# Side-chain swaps in a minibinder against an archaeal PIN-family protein

The target was the putative toxin-antitoxin system toxin component, PIN family, from Candidatus Methanomethylophilaceae archaeon.

Target sequence: MTDIIYAVIDTNVLVSSVLSDKDSPSMTVVRAIRDGEIRPVFSSHLLREYRRVLTRKELGINNRTVYELLNLFDTSAPFGVESIDQGSSSPDMKSNPIFDMVEATRDRGTYLVTGNTERFPSESYVLTPGQMVDKLDSAYVRHACAH

Starting binder sequence: ENFIYVGAGSEIELSAEDRAILSRFNANANRLSPEQRRELRDFIRRLVRRQIGIEGVDDENLFEVEDEDDDYFMFRARRGPGSQLIFVPAELFR

In silico complex, binder last:
């Protein structure tokens, strides 16, 4: 039973989860992380980005909510996975550091979940939150039928 | 908005006196000098240690700066194999 899904979560998905309705696809992705259905892949750099973005005054996210999201990804969370710390091989143009992290962890089948798929190469593993929710629903059906 | 966030859902409300001291580092100085930023960090460290009851413990491995930015400080308090993430939001010192 190896239906655990690995994913890098673009920061805009976390922001959307707070600013959208409680039934939004982004919130559903966050719940899936909390429930252990998605194991997030991240680096120290990505965690710092989450911290800096979620604390921006202009977003108006209350401090308890910010803390709860940051604590979800904290290394003490049972499903947090410290990702690889590898140097990108080359480009002075690391315009997509989260995509590089996805590429580096493709041996685990890592997905990228982002609200802006147009910013990334058109790959089957680059999903919107809604597409990830569809994948989670399909995995649940297969699991239930197997029992 | 006078809270430090500790562990799973805990909050510590700061006294008016401690908040007044923090406000002296006010945010028209988003560009605190390295020395001023160090002083702010040291005050917040002592304040948090007092609030969580480890003020008299000198072991630096029990309480460390995890991360900091203009908009927050993050600390980690360790006890045995476990640890707690501590979040100090900008409203307390800007």
């Amino acid at each position: 039973m190896t239906d655990i899904i690995y994913a890098v979560i673009d920061t805009n998905v976390l922001v959307s989860s707070v600013l959208s309705d409680k039934d939004s696809p982004s919130m559903t992705v966050v719940r899936a992380i909390r429930d252990g259905e998605i194991r997030p892949v991240f680096s120290s750099h990505l965690l710092r980005e989450y911290r800096r973005v979620l604390t921006r005054k202009e977003l108006g996210i209350n401090n308890r909510t910010v803390y709860e999201l940051l604590n979800l990804f904290d290394t003490s969370a049972p499903f947090g996975v410290e990702s690889i710390d590898q140097g990108s091989s080359s480009p002075d143009m690391k315009s997509n550091p989260i995509f590089d992290m996805v590429e580096a962890t493709r041996d685990r089948g890592t997905y990228l979940v982002t609200g802006n798929t147009e910013r990334f190469p058109s790959e089957s593993y680059v999903l919107t939150p809604g597409q990830m929710v569809d994948k989670l629903d399909s995995a649940y059906v297969r699991h239930a039928c197997a029992h | 908005e006078n809270f430090i966030y500790v562990g799973a859902g805990s909050e510590i409300e700061l006294s008016a006196e401690d908040r007044a001291i923090l406000s002296r580092f006010n945010a028209n100085a988003n560009r605190l000098s390295p020395e001023q930023r160090r002083e702010l960090r040291d005050f917040i460290r002592r304040l948090v240690r007092r609030q969580i009851g480890i003020e008299g413990v000198d072991d630096e491995n029990l309480f460390e700066v995890e991360d900091e930015d203009d908009d927050y400080f993050m600390f980690r308090a360790r006890r045995g194999p476990g640890s707690q993430l501590i979040f100090v939001p900008a409203e307390l010192f800007r």

All structures and changes in binding described here were computed from modelled complexes, and none was measured.

## Strands 1 and 5 and the loop at position 71

Step 1 made two swaps in the starting binder, which served as the first template: V6A in strand 1 and S83Q in strand 5. Val6 had only grazed target Tyr67, and Ser83 had done the same with target Ser76. The pair was computed to be strongly unfavorable, and the template was kept. The variant could not be placed reliably on the target. Such faint contacts hardly explained the result, although shortening Val6 may have loosened the binder's own sheet.

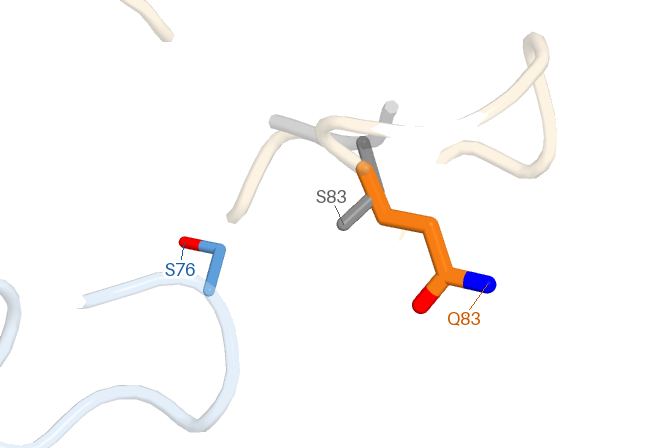
S83Q near target Ser76, with the variant laid onto the template's pose and, as in all close-ups, the old side chain gray, the new one orange and target residues blue. Only one of the repeated predictions is pictured each time, with dashes for its possible hydrogen bonds; a bond that most other predictions lack is treated as absent in the text.

Step 2 combined two loop swaps, F3P and D71N. Binder Phe3 had no lasting contact with the target, while Asp71 brushed target Thr55. Together they were predicted to boost binding, and both entered the template. Pro3 stayed clear of the target, but binder Asn71 rested against Thr55 and hydrogen-bonded to its backbone. Elsewhere, binder Asn2 gained a hydrogen bond to target Asn63 and binder Tyr5 one to the backbone of target Arg64, while binder Phe87 lost touch with target Val66. An amide can donate a hydrogen bond to a backbone carbonyl, which a carboxylate cannot, but the proline may also have helped by stiffening the N-terminus.

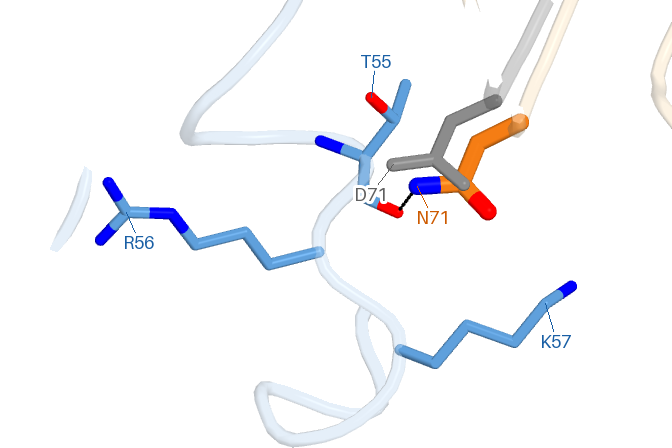
D71N beside target Thr55, Arg56 and Lys57.

Step 3 introduced L85E in strand 5, where the binder's leucine lay against target Asp74. This was predicted to diminish binding sharply and was discarded. No dependable arrangement of the complex emerged. The glutamate removed a hydrophobic surface and brought a negative charge close to another, and either effect could have been costly.

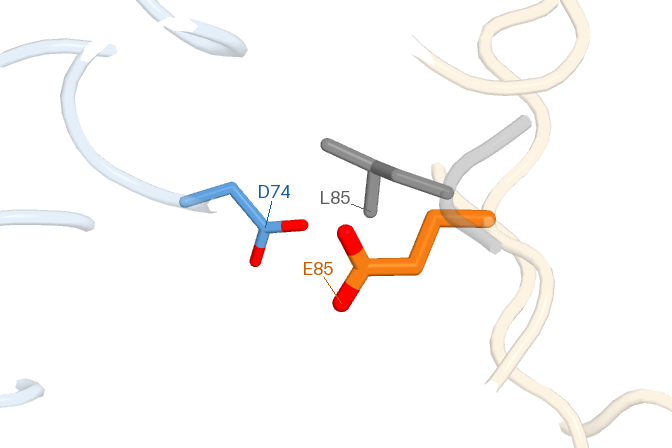
L85E next to target Asp74, with the variant laid onto the template's pose.

## Strand 4 and the surrounding positions

In step 4, M74L altered a strand 4 residue that leaned on target Arg51. The swap was computed to be favorable and was carried forward. Binder Leu74 kept the Arg51 contact. The backbone of binder Gly7 gained a hydrogen bond to target Asn71, and binder Phe87 reached target Leu70, although binder Glu66 lost a salt bridge to Arg51. Leucine, being branched and less flexible than methionine, may have offered a firmer hydrophobic rest for the arginine's aliphatic stem.

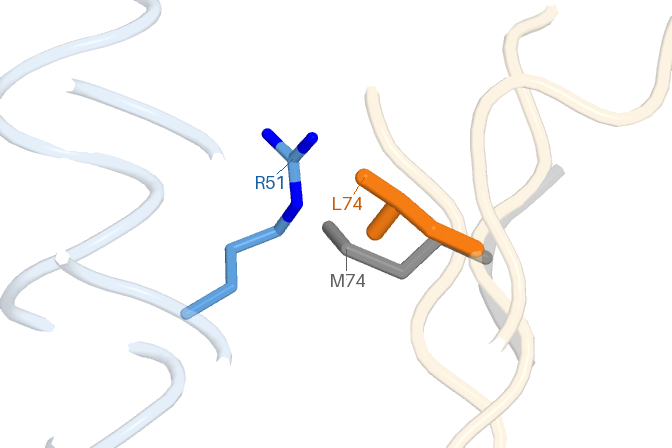
M74L against target Arg51.

Step 5 placed G56E in a binder loop that made no persistent contact with the target. The swap was computed to be roughly neutral and was not retained. Glu56 also stayed away from the target, and the only addition was a renewed contact between binder Phe87 and target Val66. The new charge presumably had no partner within reach.

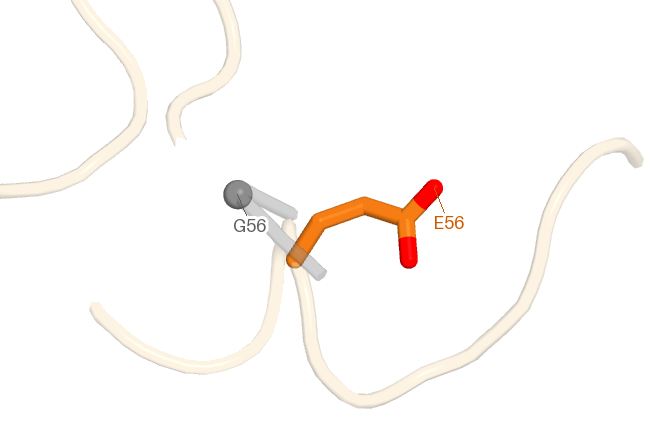
G56E, with no target residue close enough to be drawn.

Step 6 paired S83K with P89T, both in strand 5. In this template Ser83 had no regular target partner, whereas Pro89 sat against target Asn63. A large drop in binding was predicted, so the template stood. The variant's position on the target was left uncertain. Proline restricts the backbone as well as supplying a small nonpolar surface, and threonine may have replaced neither function well, though the lysine could not be ruled out as the cause.

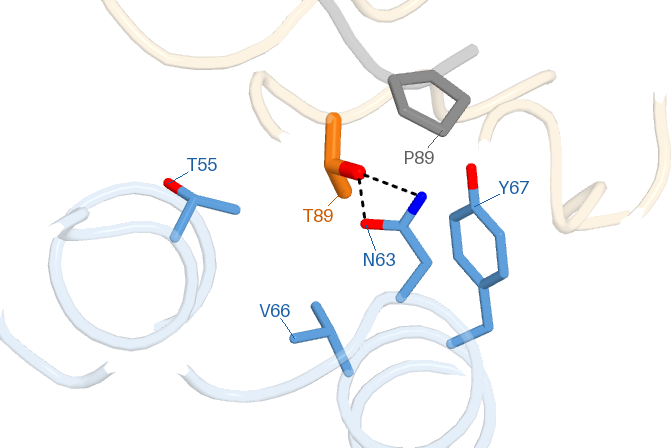
P89T with target Thr55, Asn63, Val66 and Tyr67.

## The patch around target Arg51 and Thr55

Step 7 changed neighboring binder residues with N71D and Y72W. Asn71 had hydrogen-bonded to the backbone of target Thr55 and touched target Lys57, and Tyr72 in strand 4 had lain across target Arg51 and Thr55. The combination was computed to be highly unfavorable and was dropped. No trustworthy binding mode was found. Aspartate would have forfeited the amide's hydrogen-bond donor, and the larger indole may have fitted poorly, but the two effects could not be separated.

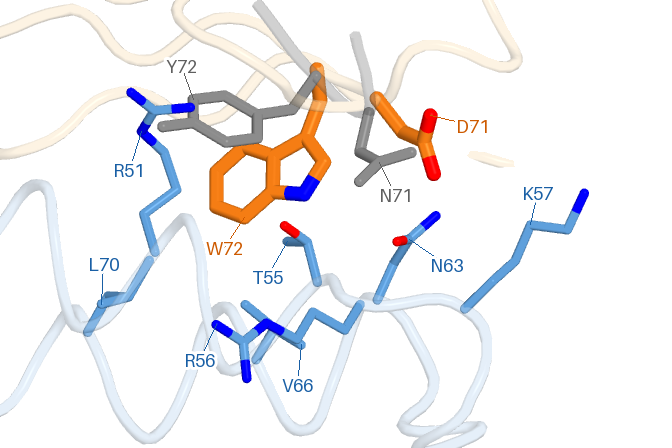
Y72W and N71D among target Arg51, Thr55, Arg56, Lys57, Asn63, Val66 and Leu70.

Step 8 tested G7S together with Y72L. The backbone of binder Gly7, in a loop, had hydrogen-bonded to target Tyr67 and Asn71, while binder Tyr72 covered Arg51 and Thr55 as before. These swaps were predicted to diminish binding greatly, and neither was kept. The modelled complex had no well-defined geometry. Serine may have crowded a close backbone approach, or leucine may have lacked the flat face that an aromatic ring presents to arginine.

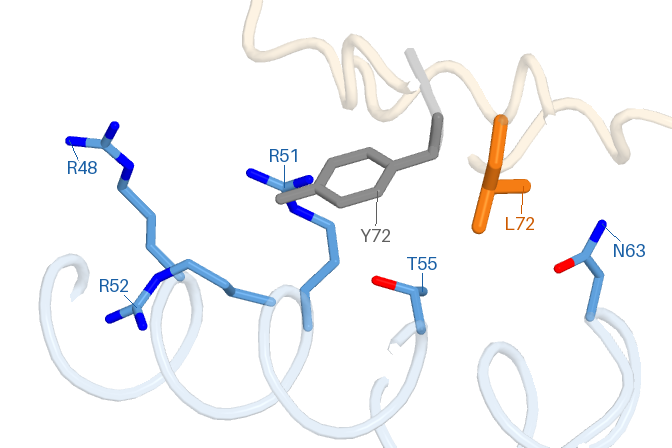
Y72L with target Arg48, Arg51, Arg52, Thr55 and Asn63.

## The sheet facing the target helices

Step 9 brought in V6W and S83N. Binder Val6 still had only a marginal contact with target Tyr67, and Ser83 had no consistent one. The result was computed to be very unfavorable, leaving the template as it was. The variant lacked a credible placement, which the old contacts again did little to explain. Since both a smaller and a larger residue at position 6 had now appeared in such variants, the sheet might depend on valine's particular shape, although position 83 had changed both times too.

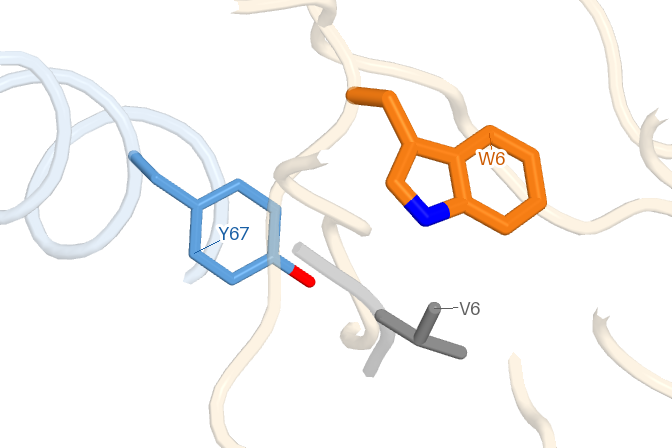
V6W near target Tyr67, with the variant laid onto the template's pose.

Step 10 joined S10G in strand 2 with Y72F in strand 4. Binder Ser10 had not engaged the target in any sustained way, and Tyr72 had rested on target Arg51 and Thr55. The pair was predicted to boost binding and became part of the template. Gly10 made no stable contact, and Phe72 preserved both of the tyrosine's. Binder Phe87 regained target Val66, while binder Gly7 lost its hydrogen bond to target Asn71. The site may have suited a ring with no hydroxyl to accommodate, but this step alone could not assign the gain to either swap.

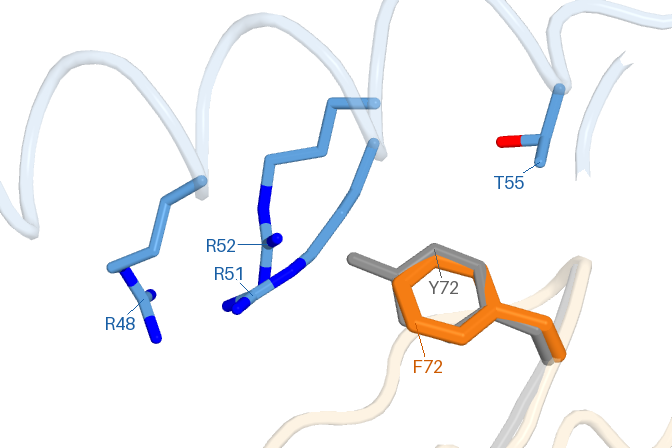
Y72F with target Arg48, Arg51, Arg52 and Thr55.

In step 11 the swaps were V6Y and F87V. Val6 skimmed target Tyr67, whereas binder Phe87 in strand 5 nestled among target Thr55, Asn63, Val66, Tyr67 and Leu70. The pair was predicted to diminish binding severely and was set aside. The binder no longer settled into a clear position. Valine was probably too small to fill the space the phenyl ring had occupied, and replacing Val6 may have added to the cost.

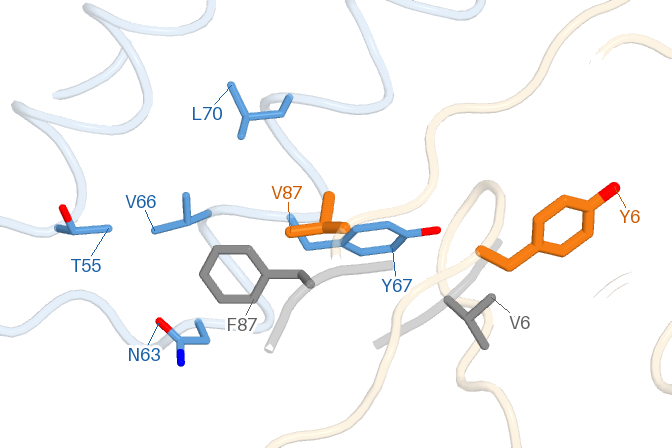
F87V and V6Y with target Thr55, Asn63, Val66, Tyr67 and Leu70.

Step 12 applied L85Q and P89D along strand 5. Binder Leu85 had touched target Asp74 and hydrogen-bonded through its backbone to target Tyr67, and Pro89 had abutted target Asn63. This change was computed to be markedly unfavorable and was not adopted. The predicted pose was unreliable. Both swaps made nonpolar side chains polar, as had L85E and P89T, which suggested that this strand needed its hydrophobic character. Charge repulsion could not have applied to the neutral Gln85, though Asp89 might have been responsible by itself.

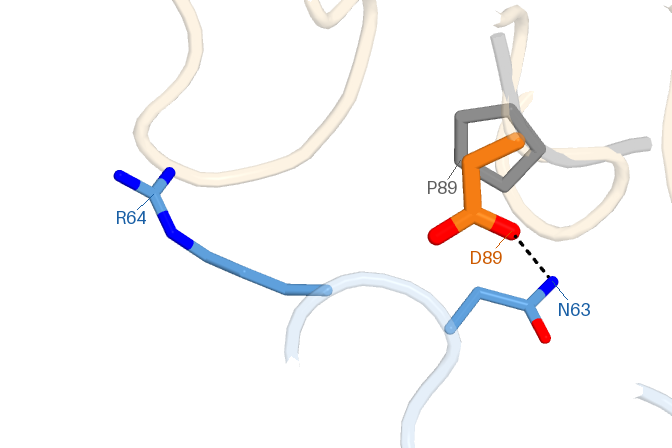
P89D near target Asn63 and Arg64.

Step 13 coupled F75Y in strand 4 with S83Q in strand 5, at binder positions that were not steadily touching the target. Binding was predicted to be essentially unchanged, and the template was retained. Tyr75 remained out of contact, Gln83 came to lie against target Ser76, and binder Glu91 gained a hydrogen bond to target Asn63. These peripheral additions apparently mattered little. The tolerance of Gln83 here also pointed to V6A as the likelier problem in step 1, although the backgrounds differed.

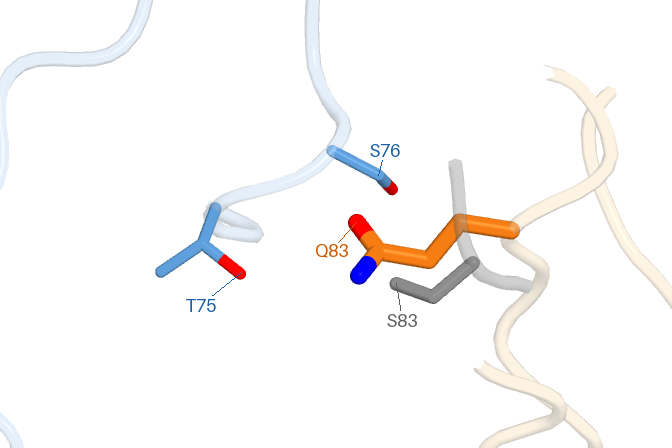
S83Q beside target Thr75 and Ser76.

## The side facing target Arg51 and Arg52

Step 14 comprised D67E in strand 3 and F72D in strand 4. Binder Asp67 had lain against target Arg51 and formed salt bridges with it and with Arg52, while Phe72 covered Arg51 and Thr55. The swaps were computed to be heavily unfavorable, and both were rejected. No convincing complex was obtained. An acid near arginines might seem complementary, but Asp72 gave up the ring's broad contact surface and added charge beside an already acidic strand. The longer Glu67 may also have misaligned the salt bridges.

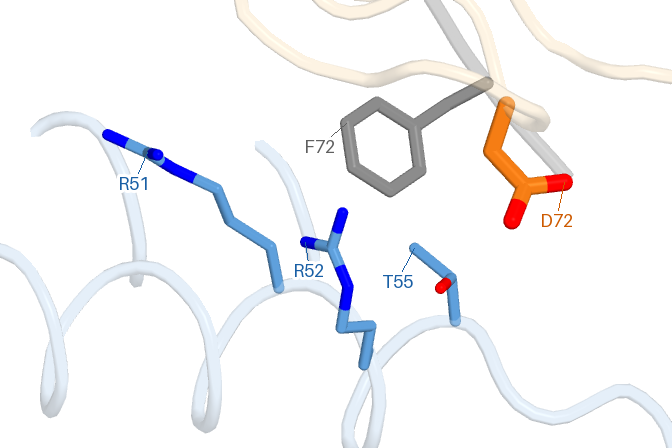
F72D near target Arg51, Arg52 and Thr55, with the variant laid onto the template's pose.

Step 15 made the single swap F72Y, restoring the hydroxyl to the binder ring that lay on target Arg51 and Thr55. It was predicted to diminish binding substantially, so Phe72 stayed. Tyr72 kept both contacts and even added a hydrogen bond to Arg51. However, target Arg52 lost its salt bridge to binder Asp67 and its hydrogen bond to the backbone of binder Glu68, pairing with binder Asp69 instead. The hydroxyl may have disturbed the polar network around these arginines by more than its own bond repaid. Because Gly10 was still present, the comparison indicated that Y72F had supplied the gain in step 10.

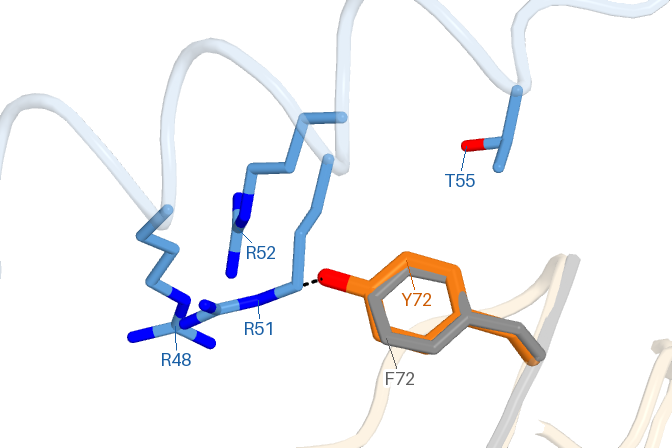
F72Y with target Arg48, Arg51, Arg52 and Thr55.

## The resulting interface

The best design overall was the template from step 10, which carried F3P, S10G, D71N, Y72F and M74L. It was predicted to bind far better than the starting design, and its interface was modelled with confidence.

Final binder sequence: ENPIYVGAGGEIELSAEDRAILSRFNANANRLSPEQRRELRDFIRRLVRRQIGIEGVDDENLFEVEDEDDNFFLFRARRGPGSQLIFVPAELFR

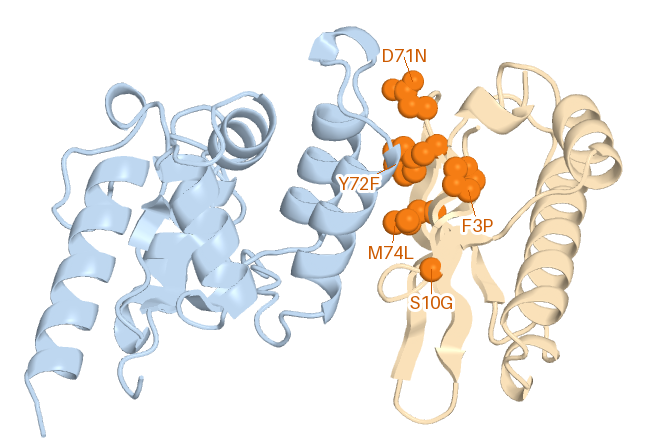
The whole final complex, with the target pale blue, the binder pale orange and the side chains that differ from the start as orange spheres.

The predictions favored a hydrophobic sheet laid across the target's helices. Binder Phe87 supplied a large ring for the patch formed by target Thr55, Asn63, Val66, Tyr67 and Leu70, flanked by nonpolar Leu85 and Pro89, while binder Tyr5 covered target Asn63, Arg64 and Tyr67. At target Arg51, phenylalanine was preferred to tyrosine at binder position 72, and leucine to methionine at position 74. These two preferences and that for leucine over glutamate at position 85 were the best supported, since each was isolated by a single swap.

Around this core, the favored design matched the target's charges. Binder Glu66 and Asp67 met target Arg51, with Asp67 also reaching Arg52. Binder Glu11 met target Arg64, Glu91 met target Lys57, and binder Arg76 met target Asp74. Binder Asn71 offered an amide to the backbone of target Thr55, and the backbones of Gly7 and Leu85 hydrogen-bonded to target Tyr67.

The predictions argued against an acid at binder position 85 and a hydroxyl on the ring at 72. More tentatively, because the swaps came in pairs, they disfavored other replacements of Phe72, a smaller residue at 87, polar residues at 89, and changes to Val6 or Gly7. Additional polar contacts did not by themselves improve predicted binding.